Researcher: The target is the epsilon subunit of DNA-directed RNA polymerase from Bacillales, or perhaps one domain of it. The binder is a 91-residue minibinder.
Target sequence: MIYKVFYQENMIETPLRENTKSLMIEASSIEDVRKKLTNHGYNIEFIEMMRDAQIAFEKNDPDFKLEEI
Starting binder: ESALERYINRRLSPKNRKKAQKIVKKIKKLIKKLKKLKAQGPGSPQQQQQMAAIRAQIYALLRQLEKQPGLPVEPVEQFFAAVFDIIEALQ

Predicted structure:
Amino acid sequence: MIYKVFYQENMIETPLRENTKSLMIEASSIEDVRKKLTNHGYNIEFIEMMRDAQIAFEKNDPDFKLEEI
Amino acid sequence: ESALERYINRRLSPKNRKKAQKIVKKIKKLIKKLKKLKAQGPGSPQQQQQMAAIRAQIYALLRQLEKQPGLPVEPVEQFFAAVFDIIEALQ
Repeated sequence: MIYKVFYQENMIETPLRENTKSLMIEASSIEDVRKKLTNHGYNIEFIEMMRDAQIAFEKNDPDFKLEEI
Repeated sequence: ESALERYINRRLSPKNRKKAQKIVKKIKKLIKKLKKLKAQGPGSPQQQQQMAAIRAQIYALLRQLEKQPGLPVEPVEQFFAAVFDIIEALQ
């Protein structure tokens, strides 16, 4: 399963898109996502499981990257 | 009316509102067109190519929407999810 994670690295600000970072990571569950991101210092705003059309959409971006953690 | 549309119409600053509204309206129009083409039955290679072109236009507009200032993360992701669900259902 591929998950998209929305997070901030500093203080938690209003969750506008310009104030929020995202990454995509392969994991077995939301709990596995949180475990893999332990000790990275991320303030996680939102985690969503990516559906196939969303994966295709993201893969068309030349900057597409799955995080290796 | 989605949570994103409510936010745009009621809470997004007037400076940014019209552009965001226009992008969402174009996406909804293209989705209606995609649904109409699917309803015409399994199509020729030309019809399949036309549907693929519409999906590409929707994706380009979603990328424009992502770049609009002042939009909240979760309502945008909910709107994207709804669009992706429709696209998957129409394939």
How does the starting design sit?

Modeller: Helices 3 and 4 of the binder carry most of the contact, with a short strand between them. Tyr59, Leu62, Arg63, Glu66, Phe80 and Phe84 gather around the target's Phe57. Glu66 and Glu77 form salt bridges with the target's Arg17, and Asp85 forms one with its Arg51. Gly70 and Leu71 pair through their backbones with the target's Glu18 and Arg17. All of this is computed: the complexes are predicted structures, and each outcome is judged from their interface scores, not from an experiment.

Researcher: Trial 1 combines L62H and D85P. What do the old residues do?

Modeller: Leu62, on helix 3, packs against the target's Phe57. Asp85, on helix 4, packs on Arg51 and bridges to it. The pair is predicted to be harmful, so the working design stays as it is. The new pose is too uncertain to read contacts from. Proline fits poorly inside a helix, which may be part of the trouble, but the two swaps can't be separated.

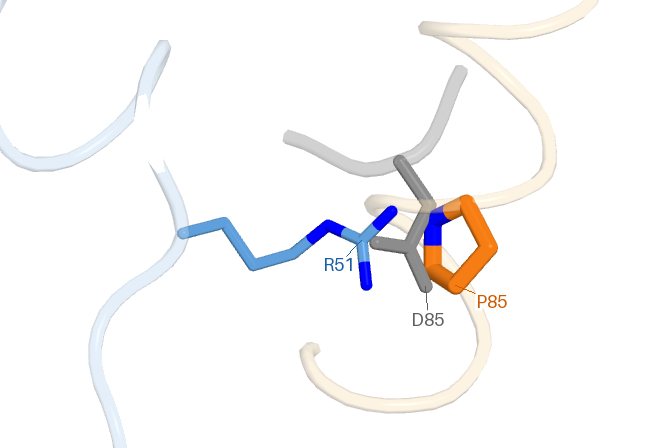
D85P beside the target's Arg51, with the old side chain in gray, the new one in orange and target residues in blue. The close-ups each come from a single predicted structure, whose polar contacts are dashed; a bond that most other predictions lack is treated as absent in the text.

Researcher: Trial 2 pairs L71W, on the strand, with F84Y, on helix 4.

Modeller: Leu71 pairs backbone to backbone with the target's Arg17. Phe84 packs into a patch made by Arg51, Ala53, Gln54 and Phe57. Predicted binding is greatly reduced, and the swaps are dropped. No new contacts can be read reliably. Tyrosine adds a polar group to a largely greasy contact, a possible cost, though the tryptophan may matter as much.

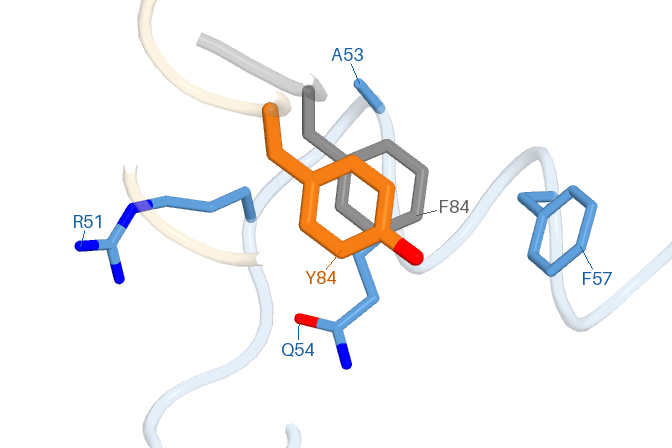
F84Y with the target's Arg51, Ala53, Gln54 and Phe57.

Researcher: Trial 3 tests that helix 4 position alone, with F84R. Can a long, charged side chain replace the phenylalanine there?

Modeller: It would have to replace the same packing on Arg51, Ala53, Gln54 and Phe57. The swap is predicted to be very harmful and isn't kept. The pose is unclear, but a positive charge near the target's own Arg51, in place of an aromatic ring, is a likely reason.

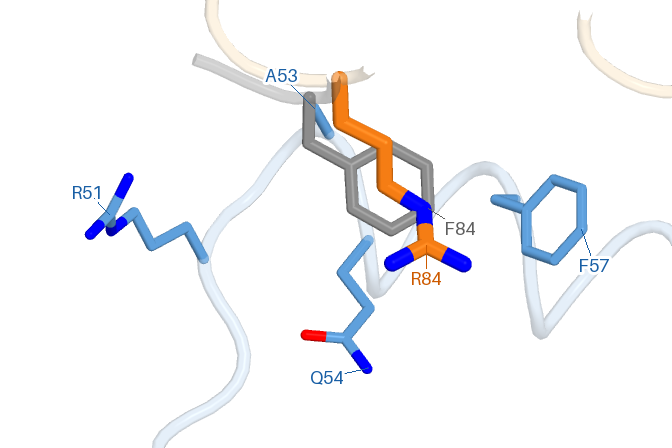
F84R with the target's Arg51, Ala53, Gln54 and Phe57.

Researcher: Trial 4 joins L71K to E77N.

Modeller: Leu71 offers its backbone pairing with Arg17. Glu77, on helix 4, packs on the target's Phe6 and bridges to Arg17, but also lies near Glu48, a like charge. The double swap is predicted to bind far more weakly, so both residues revert. The contacts can't be read with confidence. Asparagine can't replace the salt bridge, yet the blame can't be divided.

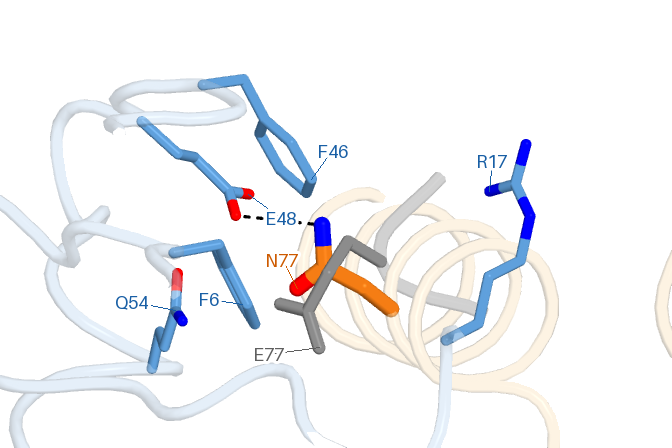
E77N with the target's Phe6, Arg17, Phe46, Glu48 and Gln54.

Researcher: Trial 5 reverses the charge at that helix 4 position with E77K, and adds G70L on the strand.

Modeller: Gly70 makes a backbone hydrogen bond to the target's Glu18, and Glu77 has the contacts just described. Predicted binding is reduced, and the working design is unchanged. Neither new residue keeps a steady contact. Around them, Glu66 loses its bridge to Arg17 and Leu71 its backbone pairing, while Tyr59 and Arg63 gain contacts near Asn60. The binder seems to have shifted, perhaps because lysine is repelled by Arg17.

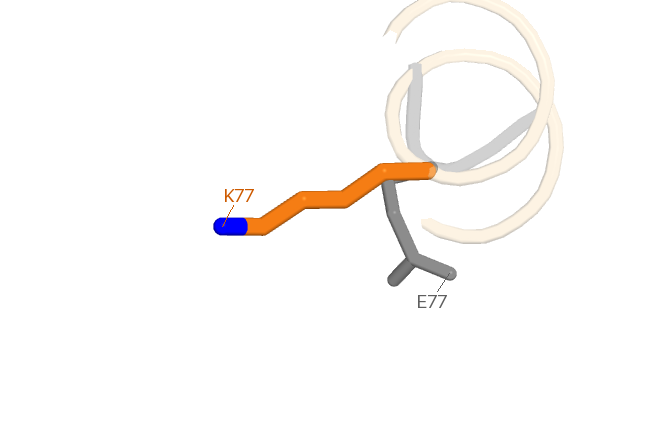
E77K, with the old binder laid onto the new pose and no target residue close enough to be drawn.

Researcher: Trial 6 is E77I alone, which gives up the salt bridge for a greasy side chain.

Modeller: It gives up the bridge to Arg17, and the closeness to Glu48 as well. The swap is predicted to be helpful, and Ile77 joins the working design. It packs on both Phe6 and Phe46 of the target, and Glu88 gains a salt bridge with Arg51. A hydrophobic side chain probably suits the two phenylalanines better than a charged one.

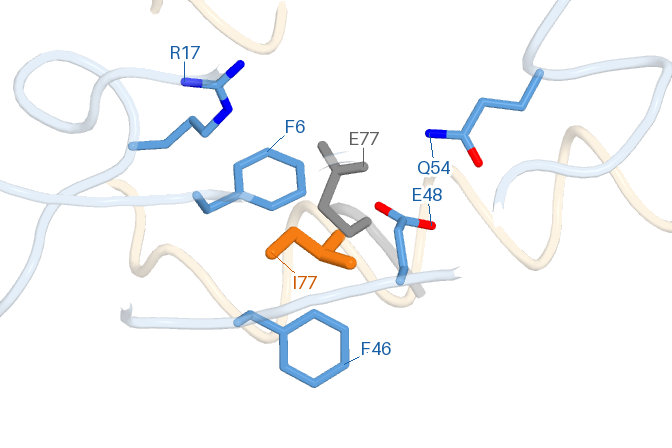
E77I with the target's Phe6, Arg17, Phe46, Glu48 and Gln54.

Researcher: Trial 7 puts the glutamate back with I77E, and adds Y59K on helix 3.

Modeller: Tyr59 packs on the target's Phe57, and Ile77 on Phe6 and Phe46. Together the swaps are predicted to bind more weakly, so Tyr59 and Ile77 stay. Lys59 still packs on Phe57. Glu77 regains its bridge to Arg17 and its like charge near Glu48, but Glu88 loses its bridge to Arg51. The return of that unfavorable charge pair may contribute.

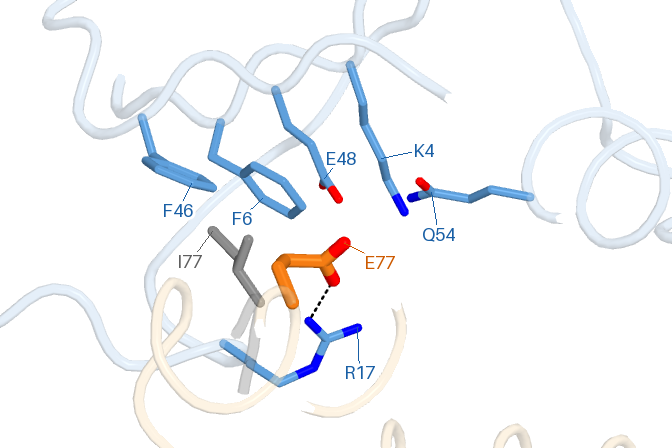
I77E with the target's Lys4, Phe6, Arg17, Phe46, Glu48 and Gln54.

Researcher: Trial 8 is E66V, on helix 3. Does the other glutamate facing Arg17 also give way to a greasy residue?

Modeller: Glu66 packs on Arg17 and bridges to it. Here predicted binding drops sharply, and Glu66 stays. Val66 still packs on Arg17 but can't form the bridge, and Val76 loses its own packing there. Losing the negative charge opposite an arginine is the likely reason.

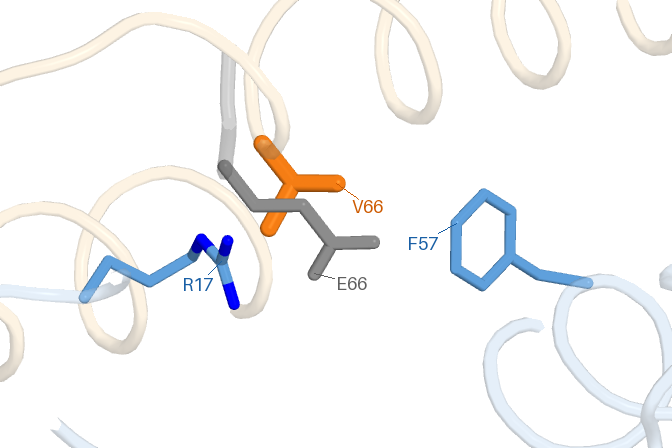
E66V with the target's Arg17 and Phe57.

Researcher: Trial 9 tries E66M with E88N, near the end of helix 4.

Modeller: Glu66 has the role just described. Glu88 bridges to Arg51, hydrogen-bonds to the backbone of Asp52 and packs on Ala53, though it sits near the like charge of Asp52. The pair is predicted to be harmful and is set aside. Met66 packs on Phe57, and its backbone bonds to Arg17. Asn88 keeps Ala53, with a bond to its backbone. Two salt bridges are gone, a plausible shared cause.

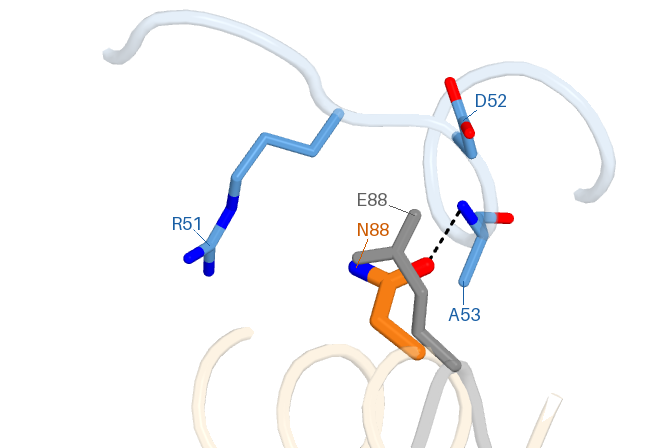
E88N with the target's Arg51, Asp52 and Ala53.

Researcher: Trial 10 enlarges two residues, with G70R and V73Y.

Modeller: Gly70 bonds through its backbone to Glu18. Val73, at the start of helix 4, pairs through its backbone with Pro15 and packs on Pro15, Arg17 and Thr20. Predicted binding is reduced, so the small residues remain. Yet the old contacts survive: Arg70 adds packing on Leu16, and Tyr73 adds packing and a hydrogen bond at the target's Glu45. The contacts don't explain the loss.

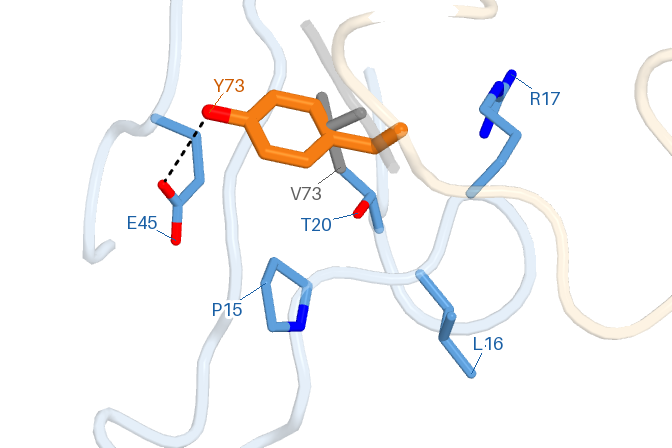
V73Y with the target's Pro15, Leu16, Arg17, Thr20 and Glu45.

Researcher: Trial 11 takes F84G together with E88Y.

Modeller: Phe84 now packs on Ala53, Gln54 and Phe57, and Glu88 still has its bridge to Arg51 and its hold on Asp52 and Ala53. The combination is predicted to be very harmful, and neither swap is carried forward. The new pose can't be trusted in detail. Glycine has no side chain to fill phenylalanine's place, which probably hurts, but the tyrosine's share is unknown.

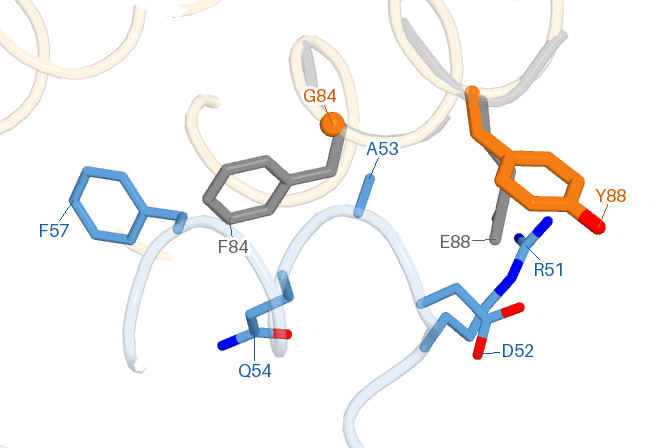
F84G and E88Y, laid onto the earlier design's pose, with the target's Arg51, Asp52, Ala53, Gln54 and Phe57.

Researcher: Trial 12 is A81G with E88D, both on helix 4. The second keeps the charge but shortens its reach.

Modeller: Ala81 has no steady contact, and Glu88 has the contacts already given. The pair is predicted to bind more tightly, so Gly81 and Asp88 enter the working design. Asp88 gives up the bridge to Arg51 but hydrogen-bonds to the backbones of both Asp52 and Ala53. Gly81 only grazes Arg51, while Phe84 regains packing on it. The shorter acid may suit this spot, though the credit is shared.

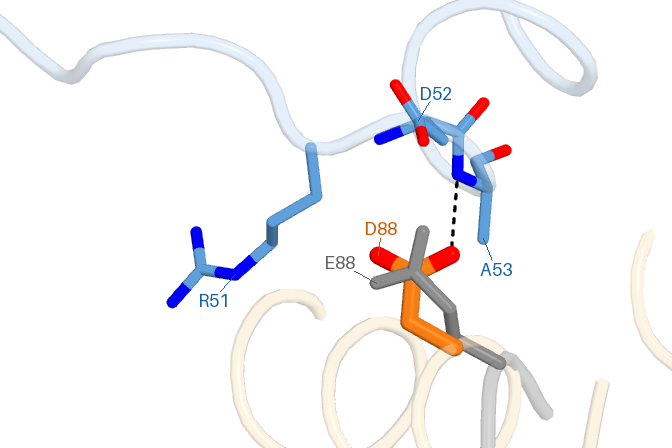
E88D with the target's Arg51, Asp52 and Ala53.

Researcher: Trial 13 combines R63Q, on helix 3, with F80W, on helix 4.

Modeller: Arg63 hydrogen-bonds to the backbone of Phe57 and bridges to the target's Asp61. Phe80 packs on Phe57. Predicted binding is much reduced, and both originals stay. Gln63 keeps only packing on Phe57, and Trp80 has just a light touch on that ring. Neutral glutamine can't replace the bridge to Asp61, a likely part of the loss.

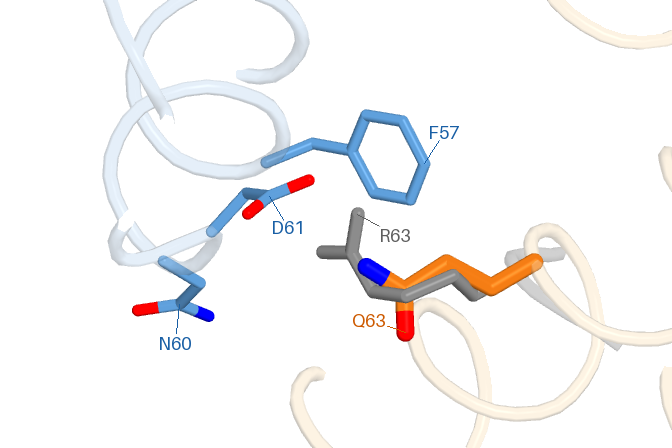
R63Q with the target's Phe57, Asn60 and Asp61.

Researcher: Trial 14 is D88E alone, restoring the longer acid while Gly81 stays.

Modeller: Asp88 holds the backbones of Asp52 and Ala53. The swap is predicted to bind far more weakly, and Asp88 stays. Glu88 keeps both backbone bonds and even adds packing on Arg51 and Asp52, so the contacts don't account for the size of the drop.

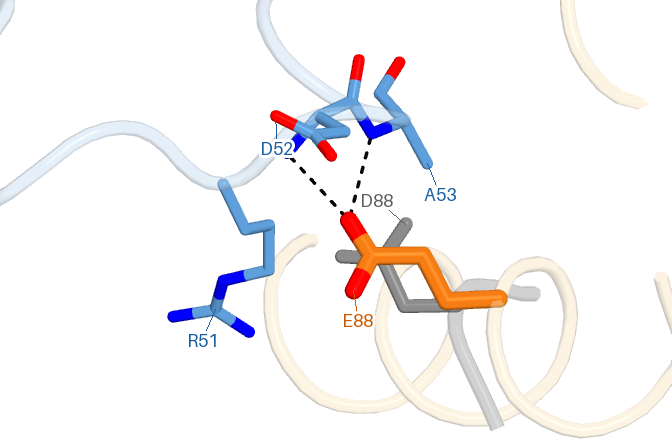
D88E with the target's Arg51, Asp52 and Ala53.

Researcher: Trial 15 tests Y59K by itself.

Modeller: Tyr59 now hydrogen-bonds to the backbone of Ala53 and packs on Ala56 and Phe57. The swap is predicted to be very harmful, so the tyrosine remains. Lys59 keeps only Phe57, and Phe84 and Ile87 lose packing on Arg51 and Ala53. A flexible charged chain is probably a poor substitute for an aromatic ring here.

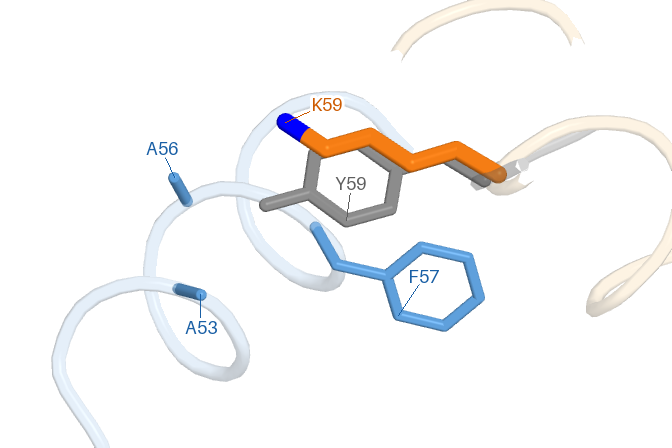
Y59K with the target's Ala53, Ala56 and Phe57.

Researcher: Trial 16 replaces two prolines, with P69T in the loop and P72I on the strand.

Modeller: Pro69 lightly touches the target's Glu18, and Pro72 brushes Pro15, Leu16 and Arg17. Predicted binding falls steeply, and the prolines stay. The new contacts are too uncertain to read, and the old ones are too slight to explain the result. Proline is rigid, so the pair may matter more for holding the binder's shape.

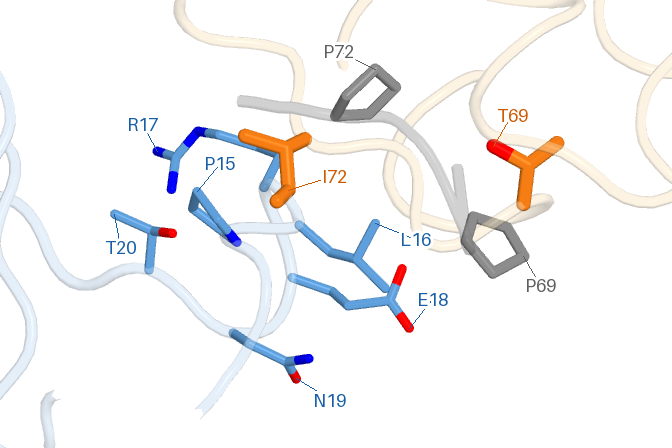
P69T and P72I, laid onto the earlier design's pose, with the target's Pro15, Leu16, Arg17, Glu18, Asn19 and Thr20.

Researcher: Trial 17 reverses a charge with D88K.

Modeller: Asp88 has its two backbone bonds and its packing on Ala53, at the price of sitting near Asp52. The swap is predicted to be very harmful, and Asp88 is retained. Lys88 makes no steady contact, and Tyr59, Phe84 and Ile87 lose contacts nearby. Placing a positive charge near Arg51 is a likely problem.

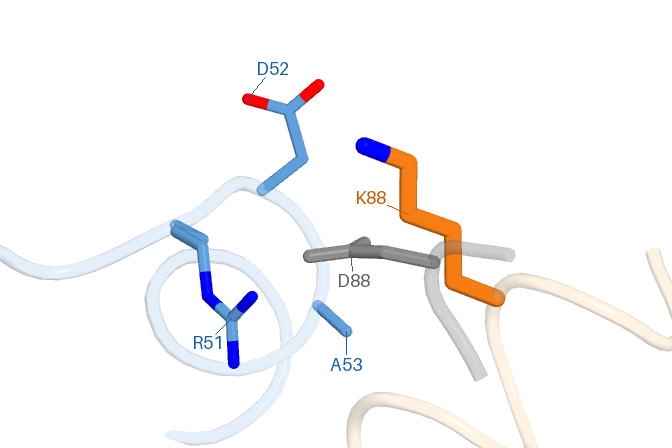
D88K with the target's Arg51, Asp52 and Ala53.

Researcher: Trial 18 pairs Y59W with F80M.

Modeller: Tyr59 bonds to the backbone of Ala53 and packs on Ala56 and Phe57, while Phe80 packs on Phe57. Together the swaps are predicted to be helpful, and both are kept. Trp59 packs on Ala53, Phe57 and Asn60 without the tyrosine's hydrogen bond, and Met80 still packs on Phe57. The broader aromatic surface of tryptophan may help, but methionine's part isn't isolated.

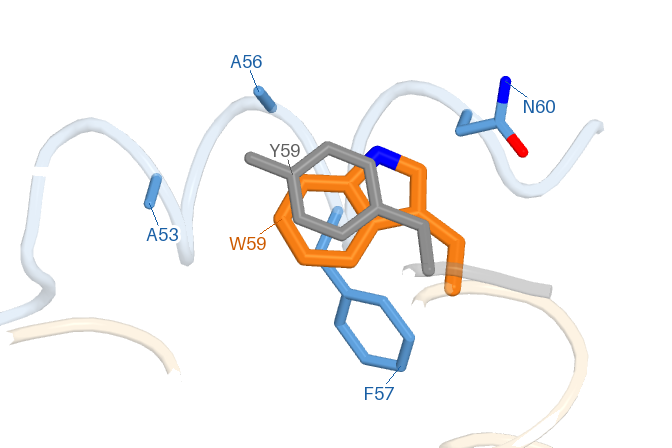
Y59W with the target's Ala53, Ala56, Phe57 and Asn60.

Researcher: Where does that leave the design?

Modeller: The working design is now the overall best, with Y59W, E77I, F80M, A81G and E88D. It is predicted to bind much more tightly than the start, though whether it binds at all is unknown.
Final binder: ESALERYINRRLSPKNRKKAQKIVKKIKKLIKKLKKLKAQGPGSPQQQQQMAAIRAQIWALLRQLEKQPGLPVEPVIQFMGAVFDIIDALQ

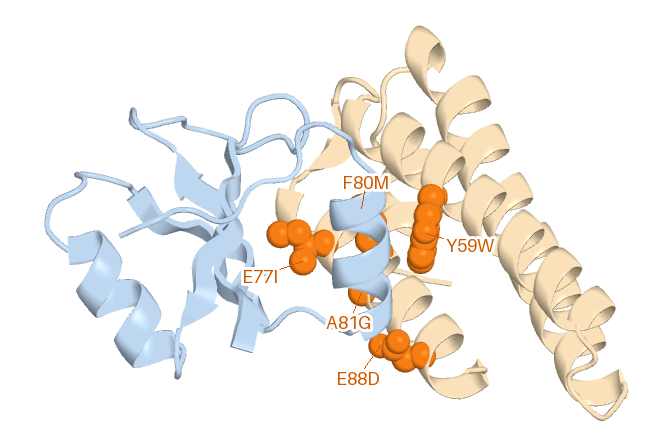
The whole final complex, with the target in pale blue, the binder in pale orange and the changed side chains as orange spheres.

Researcher: What does this target want from a binder?

Modeller: The predictions favor greasy contact with its phenylalanines, framed by well-placed charges. Around Phe57, position 59 favors an aromatic residue over lysine, and position 84 favors phenylalanine; arginine alone fails there, and tyrosine and glycine fail in company. Position 77, facing Phe6 and Phe46, favors isoleucine over glutamate.

Charge matters elsewhere. Position 66 favors glutamate opposite Arg17, since valine alone is costly. Arg63, near Asp61, and Asp85, near Arg51, look worth keeping, though each was tested only in a pair. Position 88 favors aspartate: with Gly81 present, both glutamate and lysine are much worse.

On the connecting strand, the predictions advise against bulk at 70 and 73 and against replacing Pro69 and Pro72, but those swaps came in pairs, so the individual effects remain open. The contrast between 66 and 77 teaches most: both glutamates reach the same arginine, yet only one is better replaced by a greasy residue. What else surrounds a salt bridge matters as much as the bridge itself.